# Mutating a minibinder against a Micrococcales flavin reductase family protein

The target is a flavin reductase family protein from Micrococcales.

Target sequence: MSATLLESQSFERATFTPQLLRSAFGCFPSGVVAVCAEVDGVSEVLIASSFVTVSLEPPLVAIFPQTTSQTWPRLARAERLGVSILSEQQAGLARSMSARTGDRFADANVTRSDGGALLVDGASVWMEVSLESSSPAGDHEFVLLGIERVTVHEAEPTVFHSSKFRQLIDLHS

Starting binder sequence: SNFPGIKSEEFARNMLAQLESNLRFYQRAAEQLQQAMDEHPGEADEEDREFLEFLRESAADFESIIQAFQ

Computed backbone of the complex, before any changes:
Amino acid sequence: MSATLLESQSFERATFTPQLLRSAFGCFPSGVVAVCAEVDGVSEVLIASSFVTVSLEPPLVAIFPQTTSQTWPRLARAERLGVSILSEQQAGLARSMSARTGDRFADANVTRSDGGALLVDGASVWMEVSLESSSPAGDHEFVLLGIERVTVHEAEPTVFHSSKFRQLIDLHS
Amino acid sequence: SNFPGIKSEEFARNMLAQLESNLRFYQRAAEQLQQAMDEHPGEADEEDREFLEFLRESAADFESIIQAFQ
């Protein structure tokens, strides 16, 4: 891990710059996000690879849950959601959080933000978001999320490479 | 714009470009994994096959999403 004095920095929406958002969005080179919230006392997570950036002003991202998802309707009720861009050390966590049975958080620690979002410890980027809109998109939903807070950590995002979850730099050839 | 809630044509075009780039990424990853498995028969395990399925399902998801906005 980095030895710098500033291992993570949090920025409120009022202070977002285009450079900050481009830096945060650049941590998601076709990686994986975990969308988390606590709803009715239960921690919920949806693992998504369909995460895209939309706008810098206003600061928007999008996800596309399948209409068959049983998790998304519950997550959609939360006042604040956490979007975590998973780090290179979290490939196995993405699989366990996608499990059909068992405790999806058994191998994960989460942080609850002041705004009520759940965020995955060890992620490269945390985004506290709120639901802006949801529209049908065939067999998916088109969900716009407003970014309220961004925290950038020094962990590298998860990248799929050479048949396995890999770091951005493949040290085995 | 075919993207409800997005008022800028530039933002809509940029979002579509990202969706298409993600589709290509998963398609290429799946092709590379399939090729590796073909070149090294007997070395693939169940985890590799599950990962290939994930890559193909991800590509199919992006393709379906993009189609909804055509």

All structures and outcomes here are computed by a model, and none has been tested in the laboratory.

## A68Y

What happens when A68, near the end of the binder's second helix, becomes tyrosine?

Predicted affinity increases, and A68Y enters the running best. Alanine touches the target's A137, whereas tyrosine also reaches G138, and the binder shifts position. These small target residues probably leave room for a broad ring to lie against them.

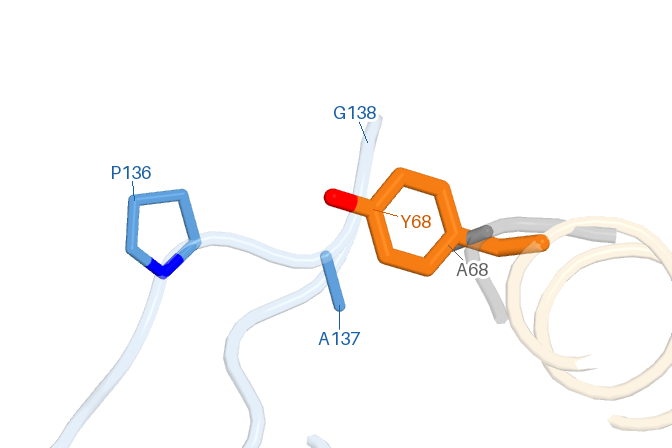
A68Y beside target P136, A137 and G138, with the old side chain in gray, the new one in orange and target residues in blue. Only one of the repeated predictions is pictured each time, with dashes for its possible hydrogen bonds; the text follows the consensus of the predictions, so the two can differ.

## Q18N

Can the binder's Q18, in the first helix, be shortened to asparagine?

Predicted affinity decreases sharply, so glutamine stays. Both amides hydrogen-bond to the target's T53, including its backbone, but only glutamine packs against V52 and T53. The binder moves and picks up contacts elsewhere, apparently without making up the loss. Glutamine's extra carbon may let it bond and pack at once.

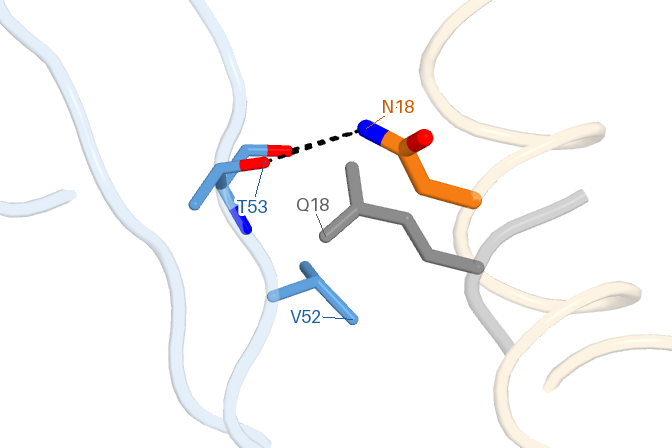
Q18N with target V52 and T53.

## I65M

How does methionine fare in place of I65 in the binder's second helix?

It is predicted to be very harmful and is dropped. Isoleucine rests against the target's F64 and H140. With methionine, the model cannot place the binder reliably, so there are no new contacts to compare. The compact, branched shape may matter here as much as hydrophobicity.

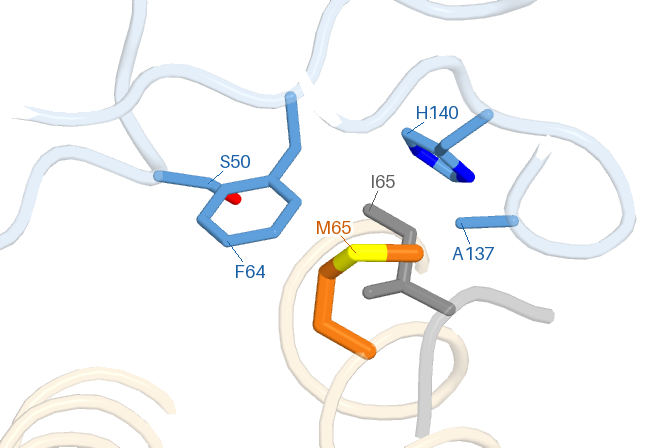
I65M with target S50, F64, A137 and H140.

## F11I

What does exchanging F11 for isoleucine do in the binder's first helix?

The mutation is expected to help, and it joins A68Y in the running best. Phenylalanine lies against the target's S55, while isoleucine meets the neighboring V54. A branched hydrocarbon against valine is plausibly a better match than an aromatic ring against polar serine.

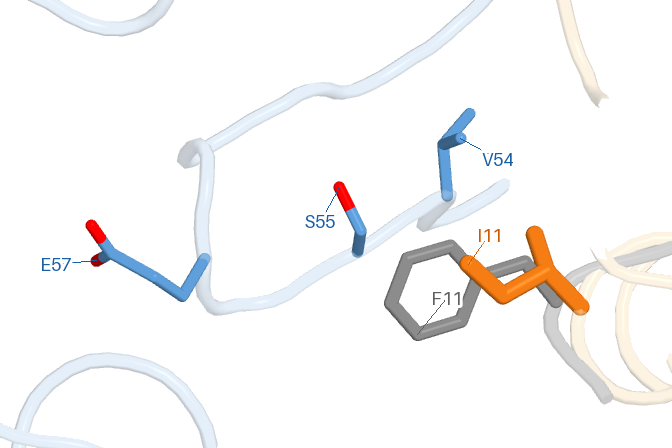
F11I with target V54, S55 and E57.

## F62N

What if F62, in the binder's second helix, becomes asparagine?

Predicted affinity increases, and the running best now carries A68Y+F11I+F62N. The ring packs against the target's S49 and S50. Asparagine stays against S50 and hydrogen-bonds to the backbone of S49.

The binder also resettles: its N22 bonds to the backbone of target S49 and F51, though its S64 lets go of target D139. A small amide seems to suit this loop's available backbone groups better than a ring that cannot make such bonds.

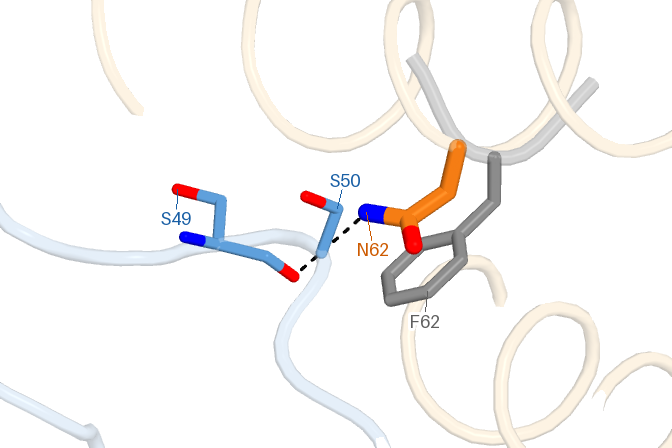
F62N with target S49 and S50.

## D61S

Does it matter if the binder's D61, one position earlier, becomes serine?

Predicted affinity is about the same, and the running best keeps aspartate. D61 hydrogen-bonds to the target's Q66 and H140. Serine loses Q66 but bonds to and packs against H140, while the binder's S64 regains target D139. These changes may offset each other.

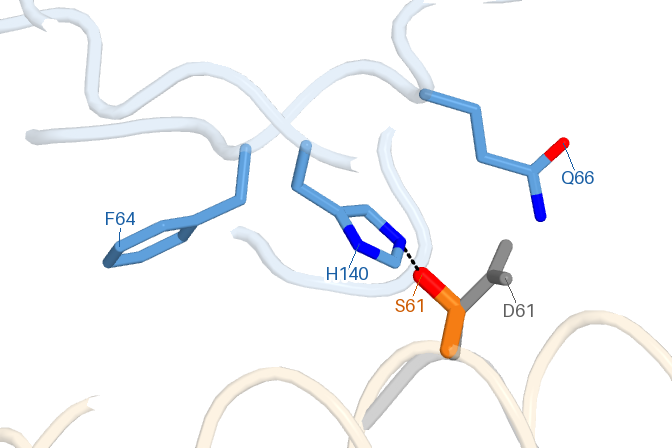
D61S with target F64, Q66 and H140.

## S58N

How does the design respond to asparagine at S58 in the binder's second helix?

S58N is predicted to be harmful and is left out. Both residues hydrogen-bond to the target's S49, and asparagine also presses against it. However, the binder's N22 loses its bond to the S49 backbone, and binder D48 and E50 lose polar links to target R95 and R100. The larger side chain may crowd the loop.

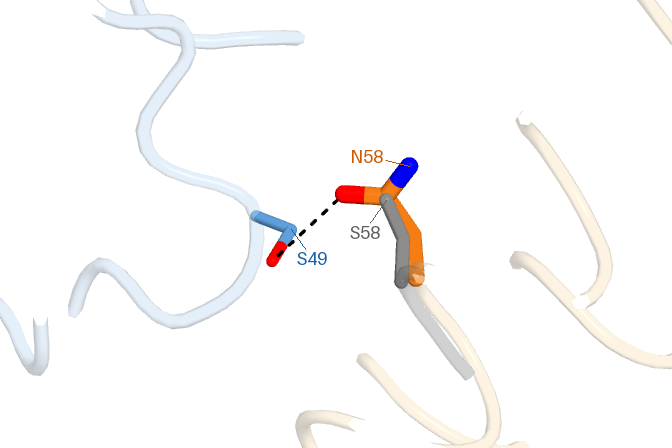
S58N with target S49.

## Y68A

What follows when the binder's Y68 returns to alanine, with the other mutations in place?

Predicted affinity decreases, so tyrosine remains. The ring's packing on target A137 and G138 disappears, and alanine finds no lasting partner. The binder shifts, trading several contacts and losing the bond from its N22 to target S49. Together with the first design, this suggests that the ring helps seat the binder.

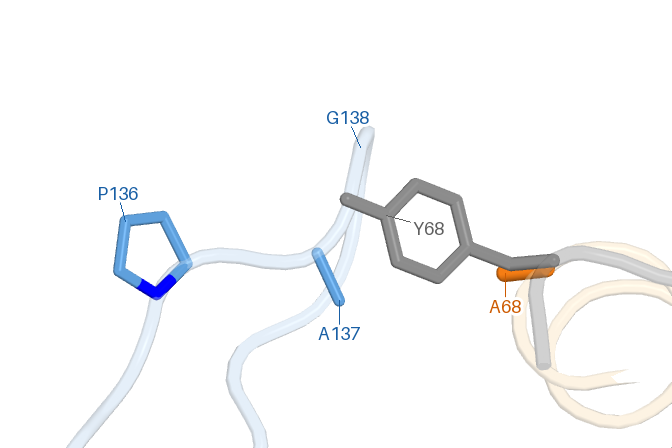
Y68A with target P136, A137 and G138.

## E57Q

What is the effect of neutralizing E57, in the binder's second helix, with glutamine?

The mutation is predicted to be harmless, but with no gain it is not kept. Glutamate forms a salt bridge with the target's R100, whereas glutamine only grazes Q66. The bridge may be dispensable because the binder's E50 and E53 also engage that arginine.

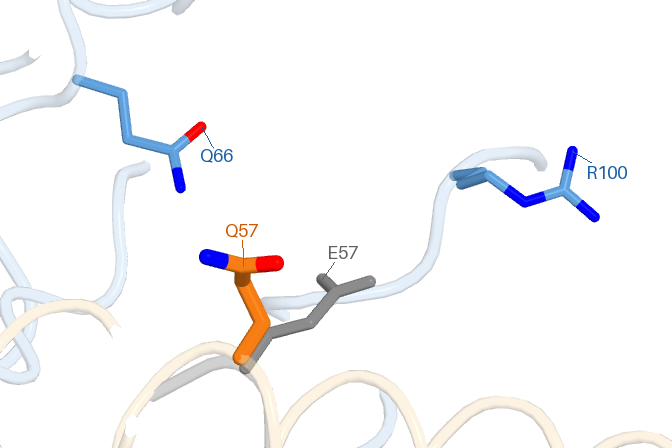
E57Q with target Q66 and R100.

## I11V

What comes of trimming the binder's I11 to valine?

Predicted affinity holds roughly steady, and isoleucine stays in the running best. Valine preserves the contact with target V54, while binder D48 and S64 gain hydrogen bonds to target H172 and D139. Either branched side chain appears sufficient to reach V54, which the original phenylalanine does not pack against.

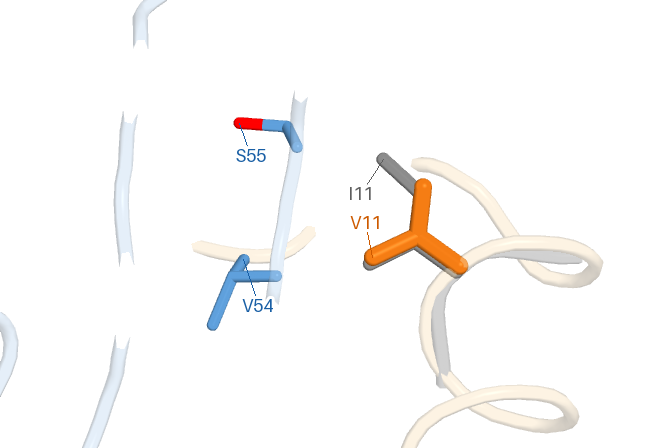
I11V with target V54 and S55.

## E47D

Does shortening the binder's E47, early in the second helix, to aspartate make a difference?

It is expected neither to help nor to hurt, and it is not adopted. Both acids merely brush the target's R95, so there is probably little interaction to lose.

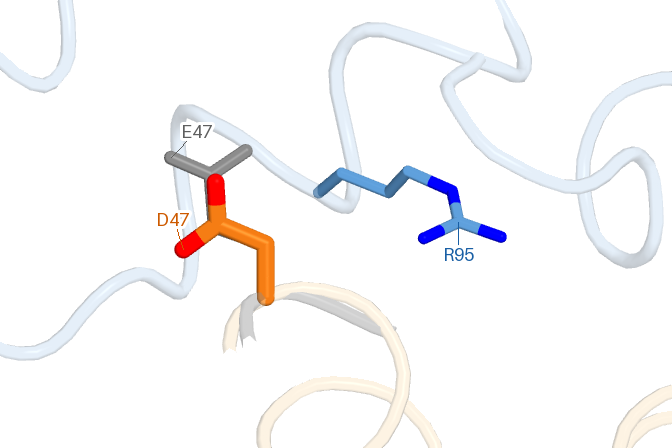
E47D with target R95.

## E47I

And what about isoleucine at the same binder position?

Predicted affinity again changes little, so E47 remains. Isoleucine packs against the target's R95 more fully than glutamate, while the binder's E50 loses its bond to the backbone of target R100. With acidic and hydrophobic residues faring alike, this position seems peripheral.

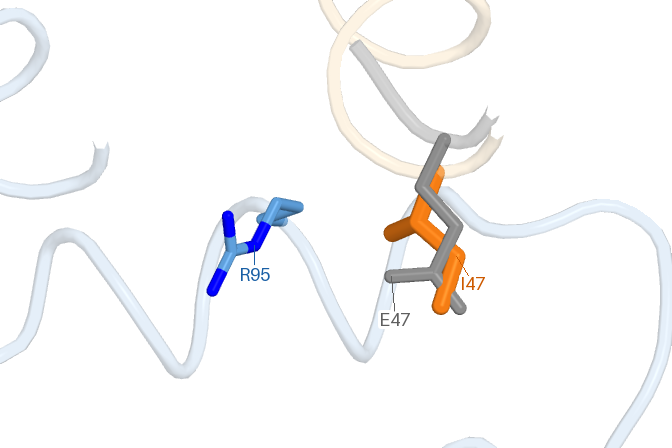
E47I with target R95.

## N22Y

How does tyrosine do in place of N22 in the binder's first helix?

N22Y is expected to hurt greatly and is discarded. Asparagine hydrogen-bonds to the backbone of target S49 and F51. Tyrosine instead bonds to the backbone of target F28 and G31 and packs against P29 and F51, while binder E50 and E53 lose hold of target R100. The ring finds partners of its own, but these probably cannot replace the small amide's fit against the S49 loop.

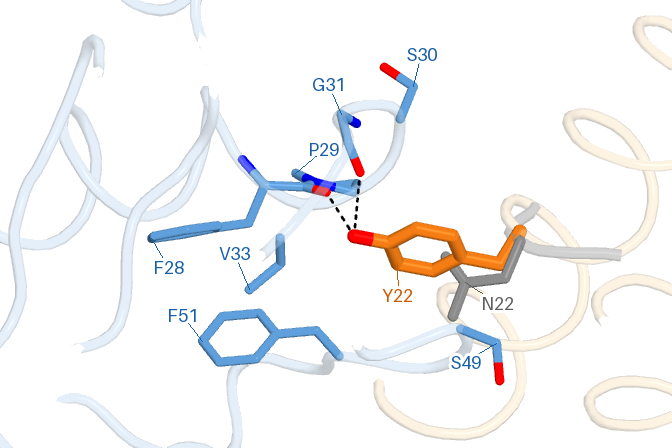
N22Y with target F28, P29, S30, G31, V33, S49 and F51.

## P4L

What happens if P4, in the binder's opening loop, becomes leucine?

Predicted affinity decreases, and proline is retained. Proline sits against the target's S135 and F142. Leucine keeps F142 and trades S135 for F64 and A137, but its neighbors pay: binder F3 leaves target F64 and F142, and binder I6 leaves target L144. Proline's rigidity may hold the loop so that these side chains can all pack together.

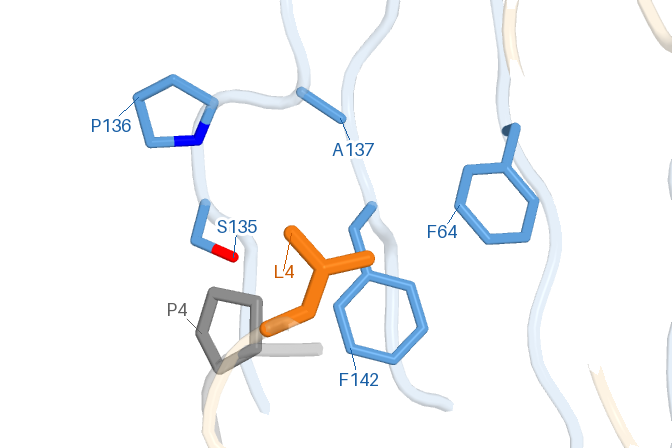
P4L with target F64, S135, P136, A137 and F142.

## F69M

Can methionine stand in for F69 at the end of the binder's second helix?

The swap is predicted to be harmless, though it offers no advantage and is not carried forward. Phenylalanine contacts the target's F64, A137 and F142, and methionine keeps F64 and F142. Hydrophobic bulk against these rings appears to suffice, even without an aromatic side chain.

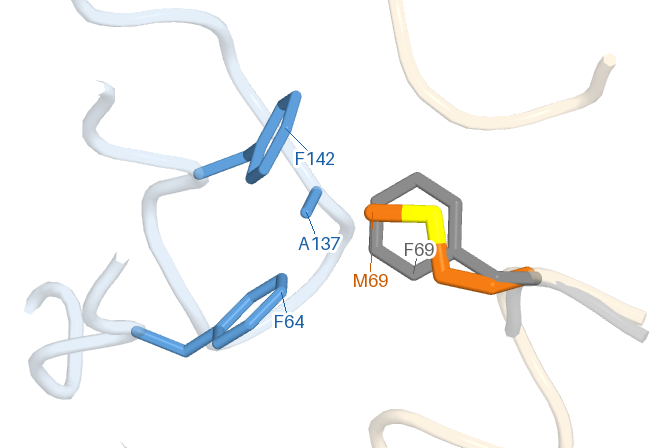
F69M with target F64, A137 and F142.

## D48E

What does lengthening D48 to glutamate do in the binder's second helix?

Predicted affinity is essentially unchanged, so aspartate stays. Its salt bridge with the target's R95 gives way to a glancing contact, and the binder's F51 comes off target A94. Neither interaction seems essential.

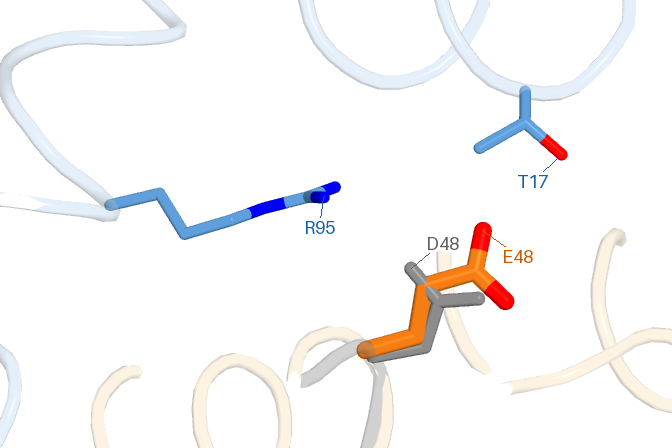
D48E with target T17 and R95, the old binder superimposed on the new pose.

## E53K

What if lysine reverses the charge at E53 in the binder's second helix?

E53K is predicted to be harmless, and the running best is left as it is. A salt bridge with the target's R100 is replaced by positive charges close together. Binder E50 also leaves R100, and binder S58 loses its bond to target S49. The contacts would suggest a penalty and do not explain this result.

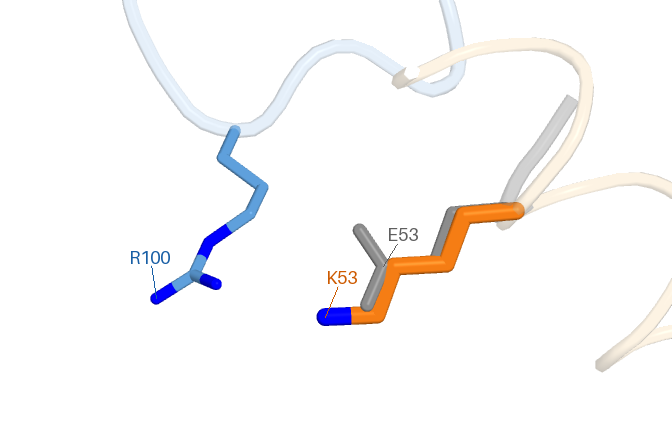
E53K with target R100.

## The final design

Which design comes out best overall?

It is A68Y+F11I+F62N, with a confidently modelled interface and a large increase in predicted affinity over the start.

Final binder sequence: SNFPGIKSEEIARNMLAQLESNLRFYQRAAEQLQQAMDEHPGEADEEDREFLEFLRESAADNESIIQYFQ

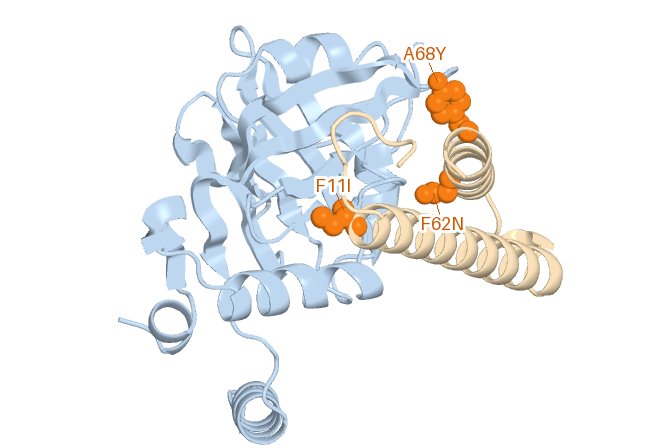
The whole final complex, with the target in pale blue, the binder in pale orange and the side chains that differ from the start as orange spheres.

## What does this target want from a binder?

The predictions favor close packing over the target's V52, V54, F64, F142 and L144. On the binder, that means branched isoleucine at 65, isoleucine or valine at 11, phenylalanine or methionine at 69, and proline at 4 to support F3 and I6. Tyrosine at 68 extends the packing to target A137 and G138. Binder M15 and L19 also lie on this hydrophobic surface, but no design tests them.

Along the target's stretch from S49 to T53, the predictions favor polar side chains of the right length: asparagine at binder positions 22 and 62 for backbone hydrogen bonds, serine at 58, and glutamine at 18 to both bond and pack. The binder's acids facing target R95 and R100, and its D61, tolerate the single mutations tried, with no predicted gain.

The predictions argue against rings at binder positions 11, 22 and 62, a shorter amide at 18, extra bulk at 58, methionine at 65, leucine at 4 and alanine at 68. Added contacts at a mutated residue are not enough if its neighbors lose their fit.